# Shaping a Minibinder for an Archaeal Peptidylprolyl Isomerase

A phenylalanine on a helix marks the binding site of our target, an archaeal peptidylprolyl isomerase. It shares the site with other nonpolar side chains, acidic loops and a glycine-rich stretch.

Target sequence: MAVMNTTLGTILLELYEDKMPNTSANFIRLANDGFYNGLVFHRVIDDFMIQGGGYYPNGTEKISPYGPIDLEINPDVHHLDGTIGMARTSDPDSATSQFFIDDGAQRFLEPGGSDPNGYAAFGRVVKGIDVVRAIAQVETMTKYGVMEDWPIDDIIIESITIIHSS

Starting minibinder, 88 residues: MSAKEKFEILAGKLRSGEGITFDEVLDVLLNADLEADQNRELRKLARGKLSEKQKTIVRVIKIYFFMKDEGLEVTKEKMKNIKKLVEQ

Every complex here is a computed model, and every outcome is a prediction rather than a measurement.

At the start, the binder's fourth helix sets Phe66 against target Phe48, Phe108, Leu109 and Tyr119, while its Lys62 and Arg59 reach target Asp46 and Asp47. The fifth helix meets target Phe108, Gly112 and Ser114, and the third brings arginines to target Glu148 and Asp149. Each round makes one or more swaps in the reference, the best design so far.

## K62R/L72A/K78A

What happens when K62R/L72A/K78A enlarges one side chain and trims two? The set is predicted to diminish binding sharply, so the reference stays.

In the reference, binder Lys62 and Lys78 hydrogen-bond to the backbones of target Asp46 and Ser114, and binder Leu72 rests against target Ser90, Ser114 and Asp115. The variant cannot be placed reliably on the target, so its contacts cannot tell us which swap matters.

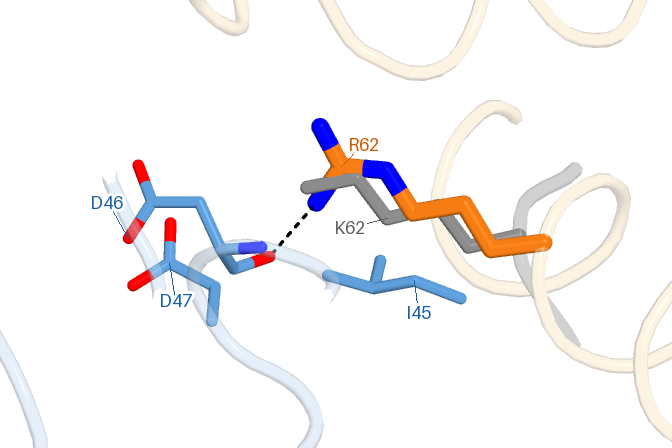
K62R beside target Ile45, Asp46 and Asp47, with the old side chain gray, the new one orange and target residues blue. Each close-up shows one of several predicted models, with close polar atoms joined by dashes; a bond that most other predictions lack is treated as absent in the text.

## K62R/D69E/I82V

How do the conservative swaps K62R/D69E/I82V fare? They are predicted to diminish binding greatly and are dropped.

Binder Arg62 forms a salt bridge with target Asp47, giving up the lysine's contacts with target Ile45 and Asp46. Binder Glu69 keeps the aspartate's partners, while binder Val82 and Lys78 both lose hold of target Ser114. The binder's Arg43 also nears the target's Arg43, a like charge. Lost backbone hydrogen bonds may outweigh the new salt bridge, though no swap is isolated.

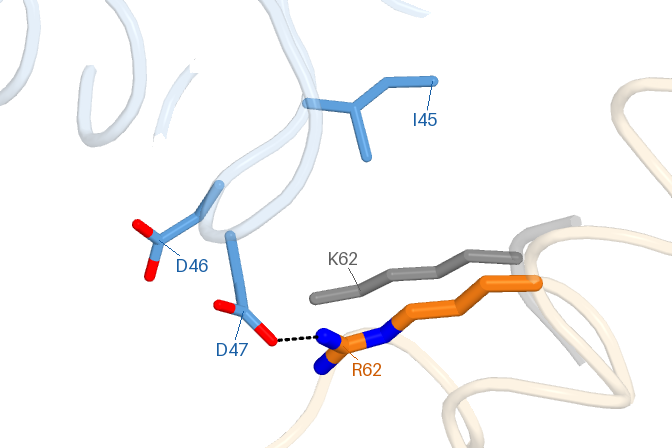
K62R with target Ile45, Asp46 and Asp47.

## R59K

Does exchanging one positive charge for another in R59K matter? The swap is predicted to boost binding and enters the reference.

On the fourth helix, Lys59 retains the salt bridge to target Asp47 and the hydrogen bond to target Gln106. Its backbone partner changes from target Ala105 to Asp47. The compact amino group plausibly fits this acidic loop better than arginine's broad tip.

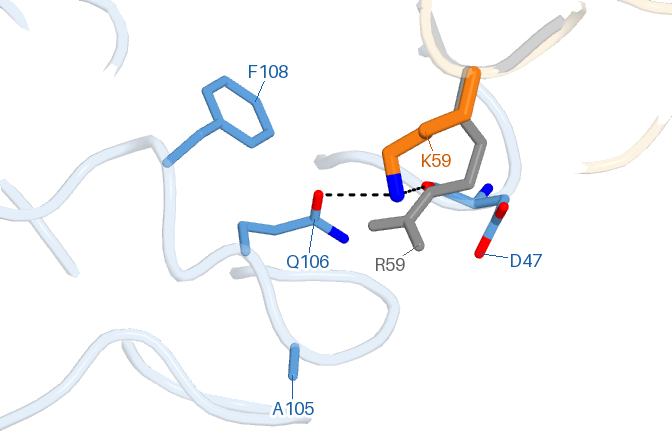
R59K among target Asp47, Ala105, Gln106 and Phe108.

## K59N/I63S/E70K

What follows from K59N/I63S/E70K, all on the fourth helix? This round is predicted to diminish binding, leaving the reference unchanged.

Binder Asn59 loses target Asp47 and Gln106 and only grazes Ala105 and Phe108. Binder Ser63 still meets target Phe108, but reversing the charge at 70 removes the salt bridge to target Arg43. The binder shifts, and its Lys62 leaves target Ile45. The broken charge pairs are a likely cause.

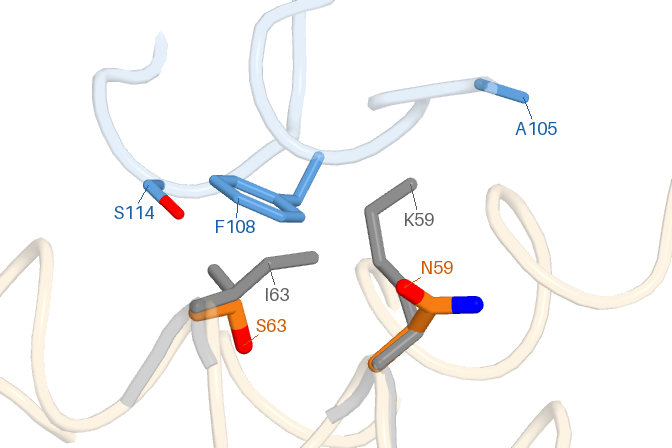
K59N and I63S near target Ala105, Phe108 and Ser114, with the old binder laid onto the new pose.

## F66W

What does a larger ring do in F66W? Tryptophan is predicted to boost binding, and it is carried forward.

Binder Trp66 keeps the phenylalanine's contacts with target Phe48, Phe108, Leu109 and Tyr119 and extends to Ser114. Its fused rings probably cover more of this largely nonpolar patch.

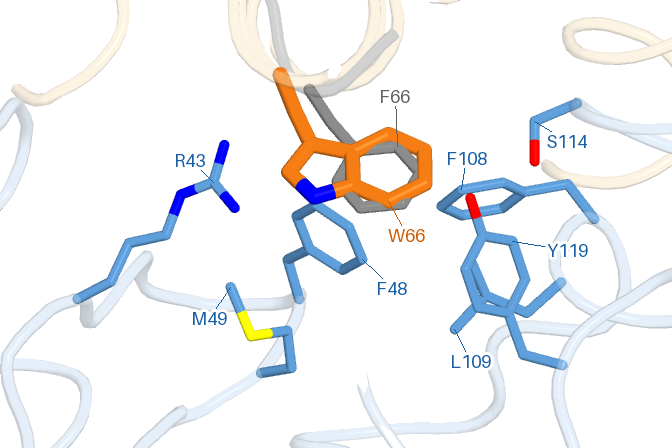
F66W amid target Arg43, Phe48, Met49, Phe108, Leu109, Ser114 and Tyr119.

## W66H/E70D/L72F

Where does W66H/E70D/L72F take the design? Together the swaps are predicted to diminish binding steeply, and none is kept.

Binder His66 touches target Arg43 and Phe48 but abandons Phe108, Leu109, Ser114 and Tyr119. Binder Asp70 preserves its salt bridge, and the loop residue Phe72 settles against target Thr89, Ser90, Asp115 and Tyr119. That added packing apparently cannot offset a smaller, more polar ring at 66 and the loss of binder Lys78's hydrogen bond.

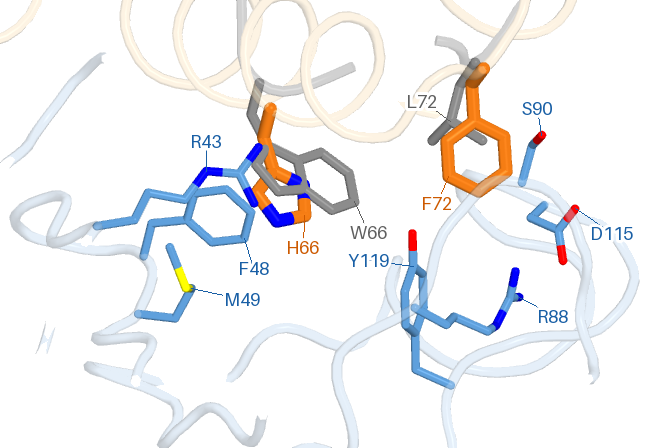
W66H and L72F with target Arg43, Phe48, Met49, Arg88, Ser90, Asp115 and Tyr119.

## I82F

How does the fifth helix respond to I82F? This lone swap is predicted to diminish binding substantially, so isoleucine stays.

Binder Phe82 keeps target Ser114 and adds Phe108, while binder Trp66 picks up target Arg43. These gains do not explain the result, although the bulky ring may crowd its neighbors.

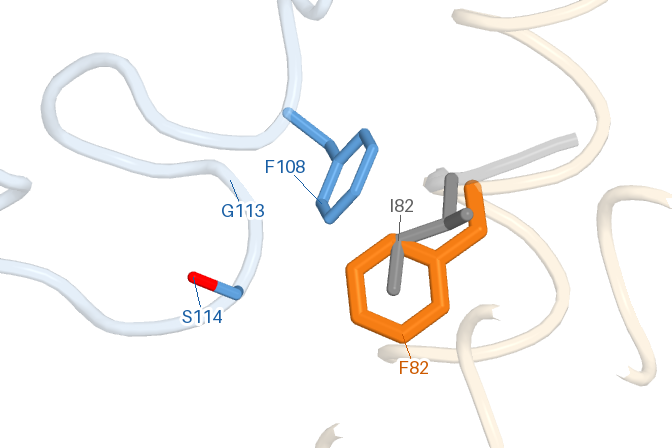
I82F beside target Phe108, Gly113 and Ser114.

## K59Y/E70D/L85F

What about K59Y/E70D/L85F, with two new aromatic rings? The combination is predicted to diminish binding markedly and is set aside.

Binder Tyr59 holds target Gln106 and leans on Phe108, but forfeits every contact with Asp47. Binder Asp70 still pairs with target Arg43, and binder Phe85 spreads from target Phe108 to Arg107, Gly112 and Gly113. Losing the charge at 59 may be costly, but the other swaps could contribute.

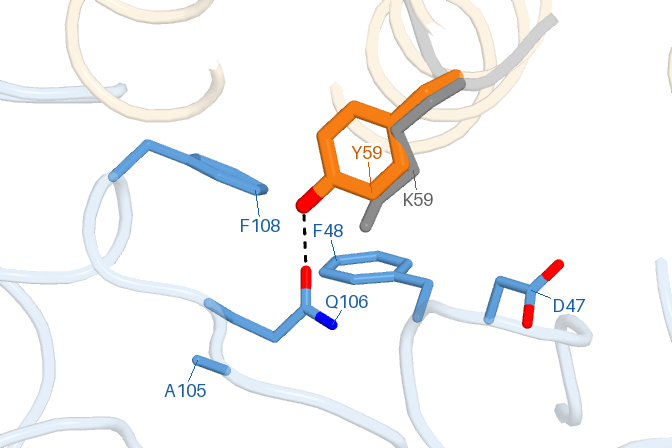
K59Y among target Asp47, Phe48, Ala105, Gln106 and Phe108.

## K62H

What does K62H do on its own? Histidine is predicted to diminish binding by a wide margin, and the reference keeps lysine.

Binder His62 still lies against target Ile45, but the hydrogen bond to the target's Asp46 backbone disappears. This isolated swap suggests that lysine's reach and charged tip suit the acidic loop better than a short, mostly neutral ring.

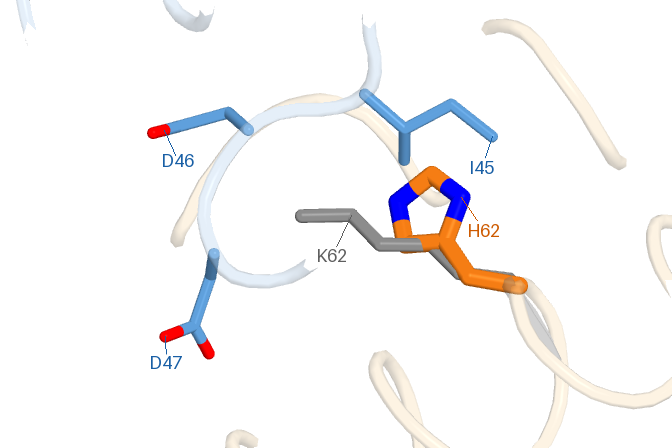
K62H next to target Ile45, Asp46 and Asp47.

## E35S/V74I/V86I

What comes of E35S/V74I/V86I? The trio is predicted to boost binding and joins the reference.

Binder loop positions 35 and 74 have no lasting contact with the target before or after. Ile86, on the fifth helix, now just brushes target Phe108. The contacts leave the gain unexplained, and no single swap can claim it.

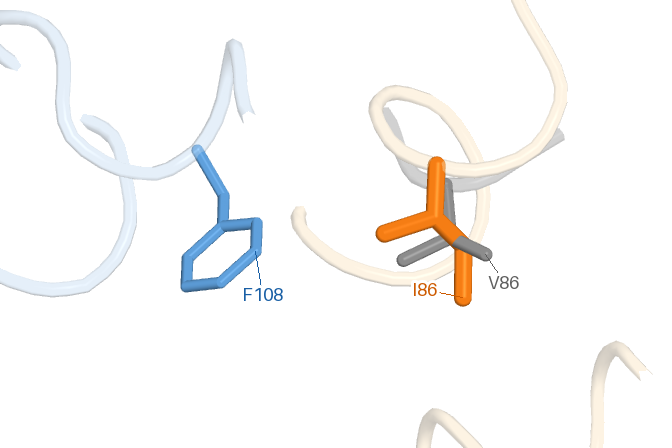
V86I near target Phe108.

## A32G/T75N/I82V

Does A32G/T75N/I82V move the balance? Binding is predicted to hold about steady, and the reference stands.

Binder loop positions 32 and 75 remain off the interface. Val82, like the reference's isoleucine, meets target Phe108 and Ser114, although binder Trp66 loses the latter. A slightly smaller side chain seems tolerable at 82.

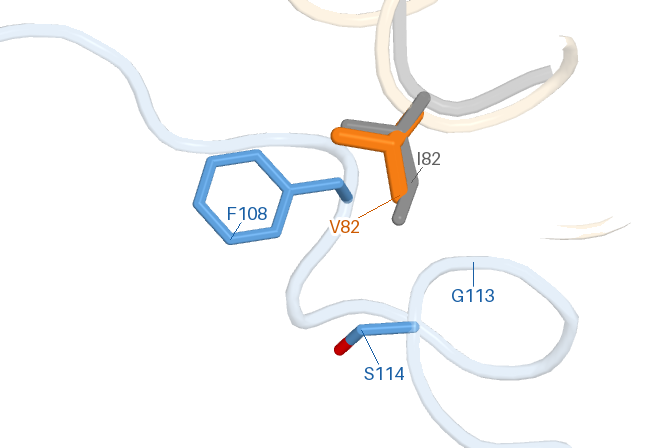
I82V with target Phe108, Gly113 and Ser114.

## D33N

What if D33N removes a negative charge? Predicted binding is essentially unchanged, and the swap is not adopted.

Neither side chain at this binder loop position engages the target consistently, which probably explains the indifference.

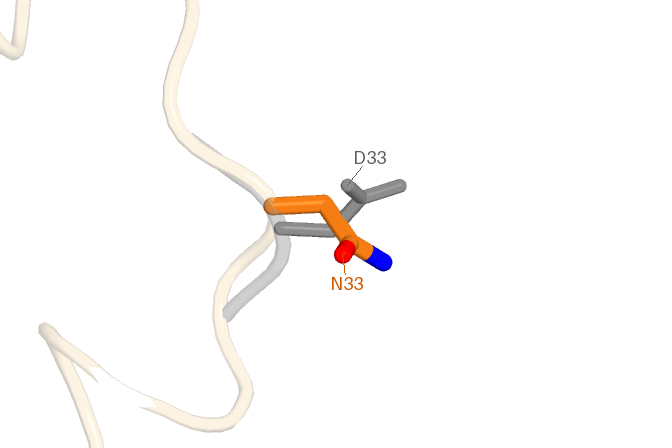
D33N, with no target residue close enough to draw.

## K59N/W66V/N81S

How does K59N/W66V/N81S compare? These swaps are predicted to diminish binding severely and are discarded.

In the reference, binder Lys59 holds target Asp47 and Gln106, binder Trp66 covers the aromatic patch, and binder Asn81 bonds to the target's Gly112 backbone. The variant yields no dependable arrangement to inspect. Shortening all three may remove too much support.

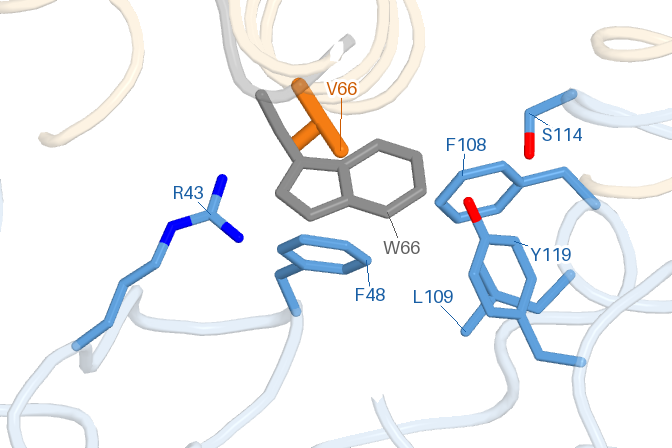
W66V amid target Arg43, Phe48, Phe108, Leu109, Ser114 and Tyr119.

## G17K/G19E/N81R

What do the added charges of G17K/G19E/N81R bring? The round is predicted to leave binding much the same, so the reference remains.

Binder loop positions 17 and 19 gain no stable partner. Arg81 hydrogen-bonds to the target's Gly112 backbone just as asparagine does, suggesting that either can serve.

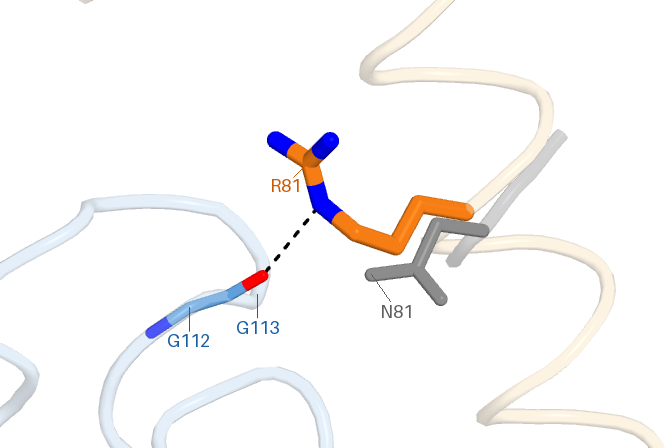
N81R beside target Gly112 and Gly113.

## E73P

Does the proline of E73P make a difference? Little change in binding is predicted, and glutamate is retained.

Neither residue makes steady contact with the target, and this binder loop appears to tolerate proline's restricted backbone.

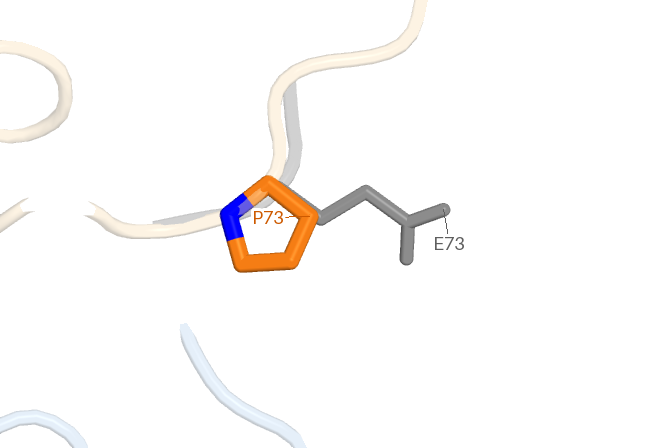
E73P, with no target residue near enough to show.

## R59K/F66W/E35S/V74I/V86I Together

The best design overall: MSAKEKFEILAGKLRSGEGITFDEVLDVLLNADLSADQNRELRKLARGKLSEKQKTIVKVIKIYFWMKDEGLEITKEKMKNIKKLIEQ

These accumulated swaps are predicted to boost binding greatly over the start, and the interface is modelled with confidence.

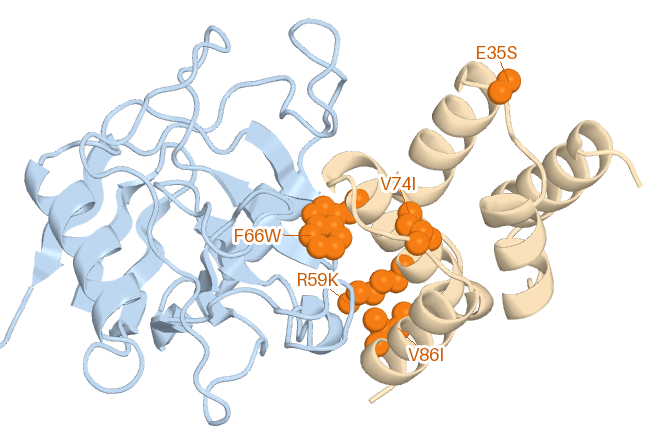
The whole final complex, with the target pale blue, the binder pale orange and side chains that differ from the start as orange spheres.

So what does this target want? The predictions favor a large aromatic at binder position 66, best of all tryptophan among those tried, over target Phe48, Phe108, Leu109 and Tyr119. They favor lysines at 59 and 62, bonding to the backbone of target Asp47 and Asp46, and aliphatic side chains at 63, 82 and 85 around target Phe108. The favored design also pairs binder Glu70 with target Arg43 and binder Arg47 with target Asp149, while hydrogen-bond donors at 78 and 81 meet the backbone of target Ser114 and Gly112.

The predictions argue against histidine at 62 and phenylalanine at 82. Less directly, from combined swaps, they discourage shrinking 66, neutralizing 59 or reversing the charge at 70. Extra contacts alone do not ensure better predicted binding.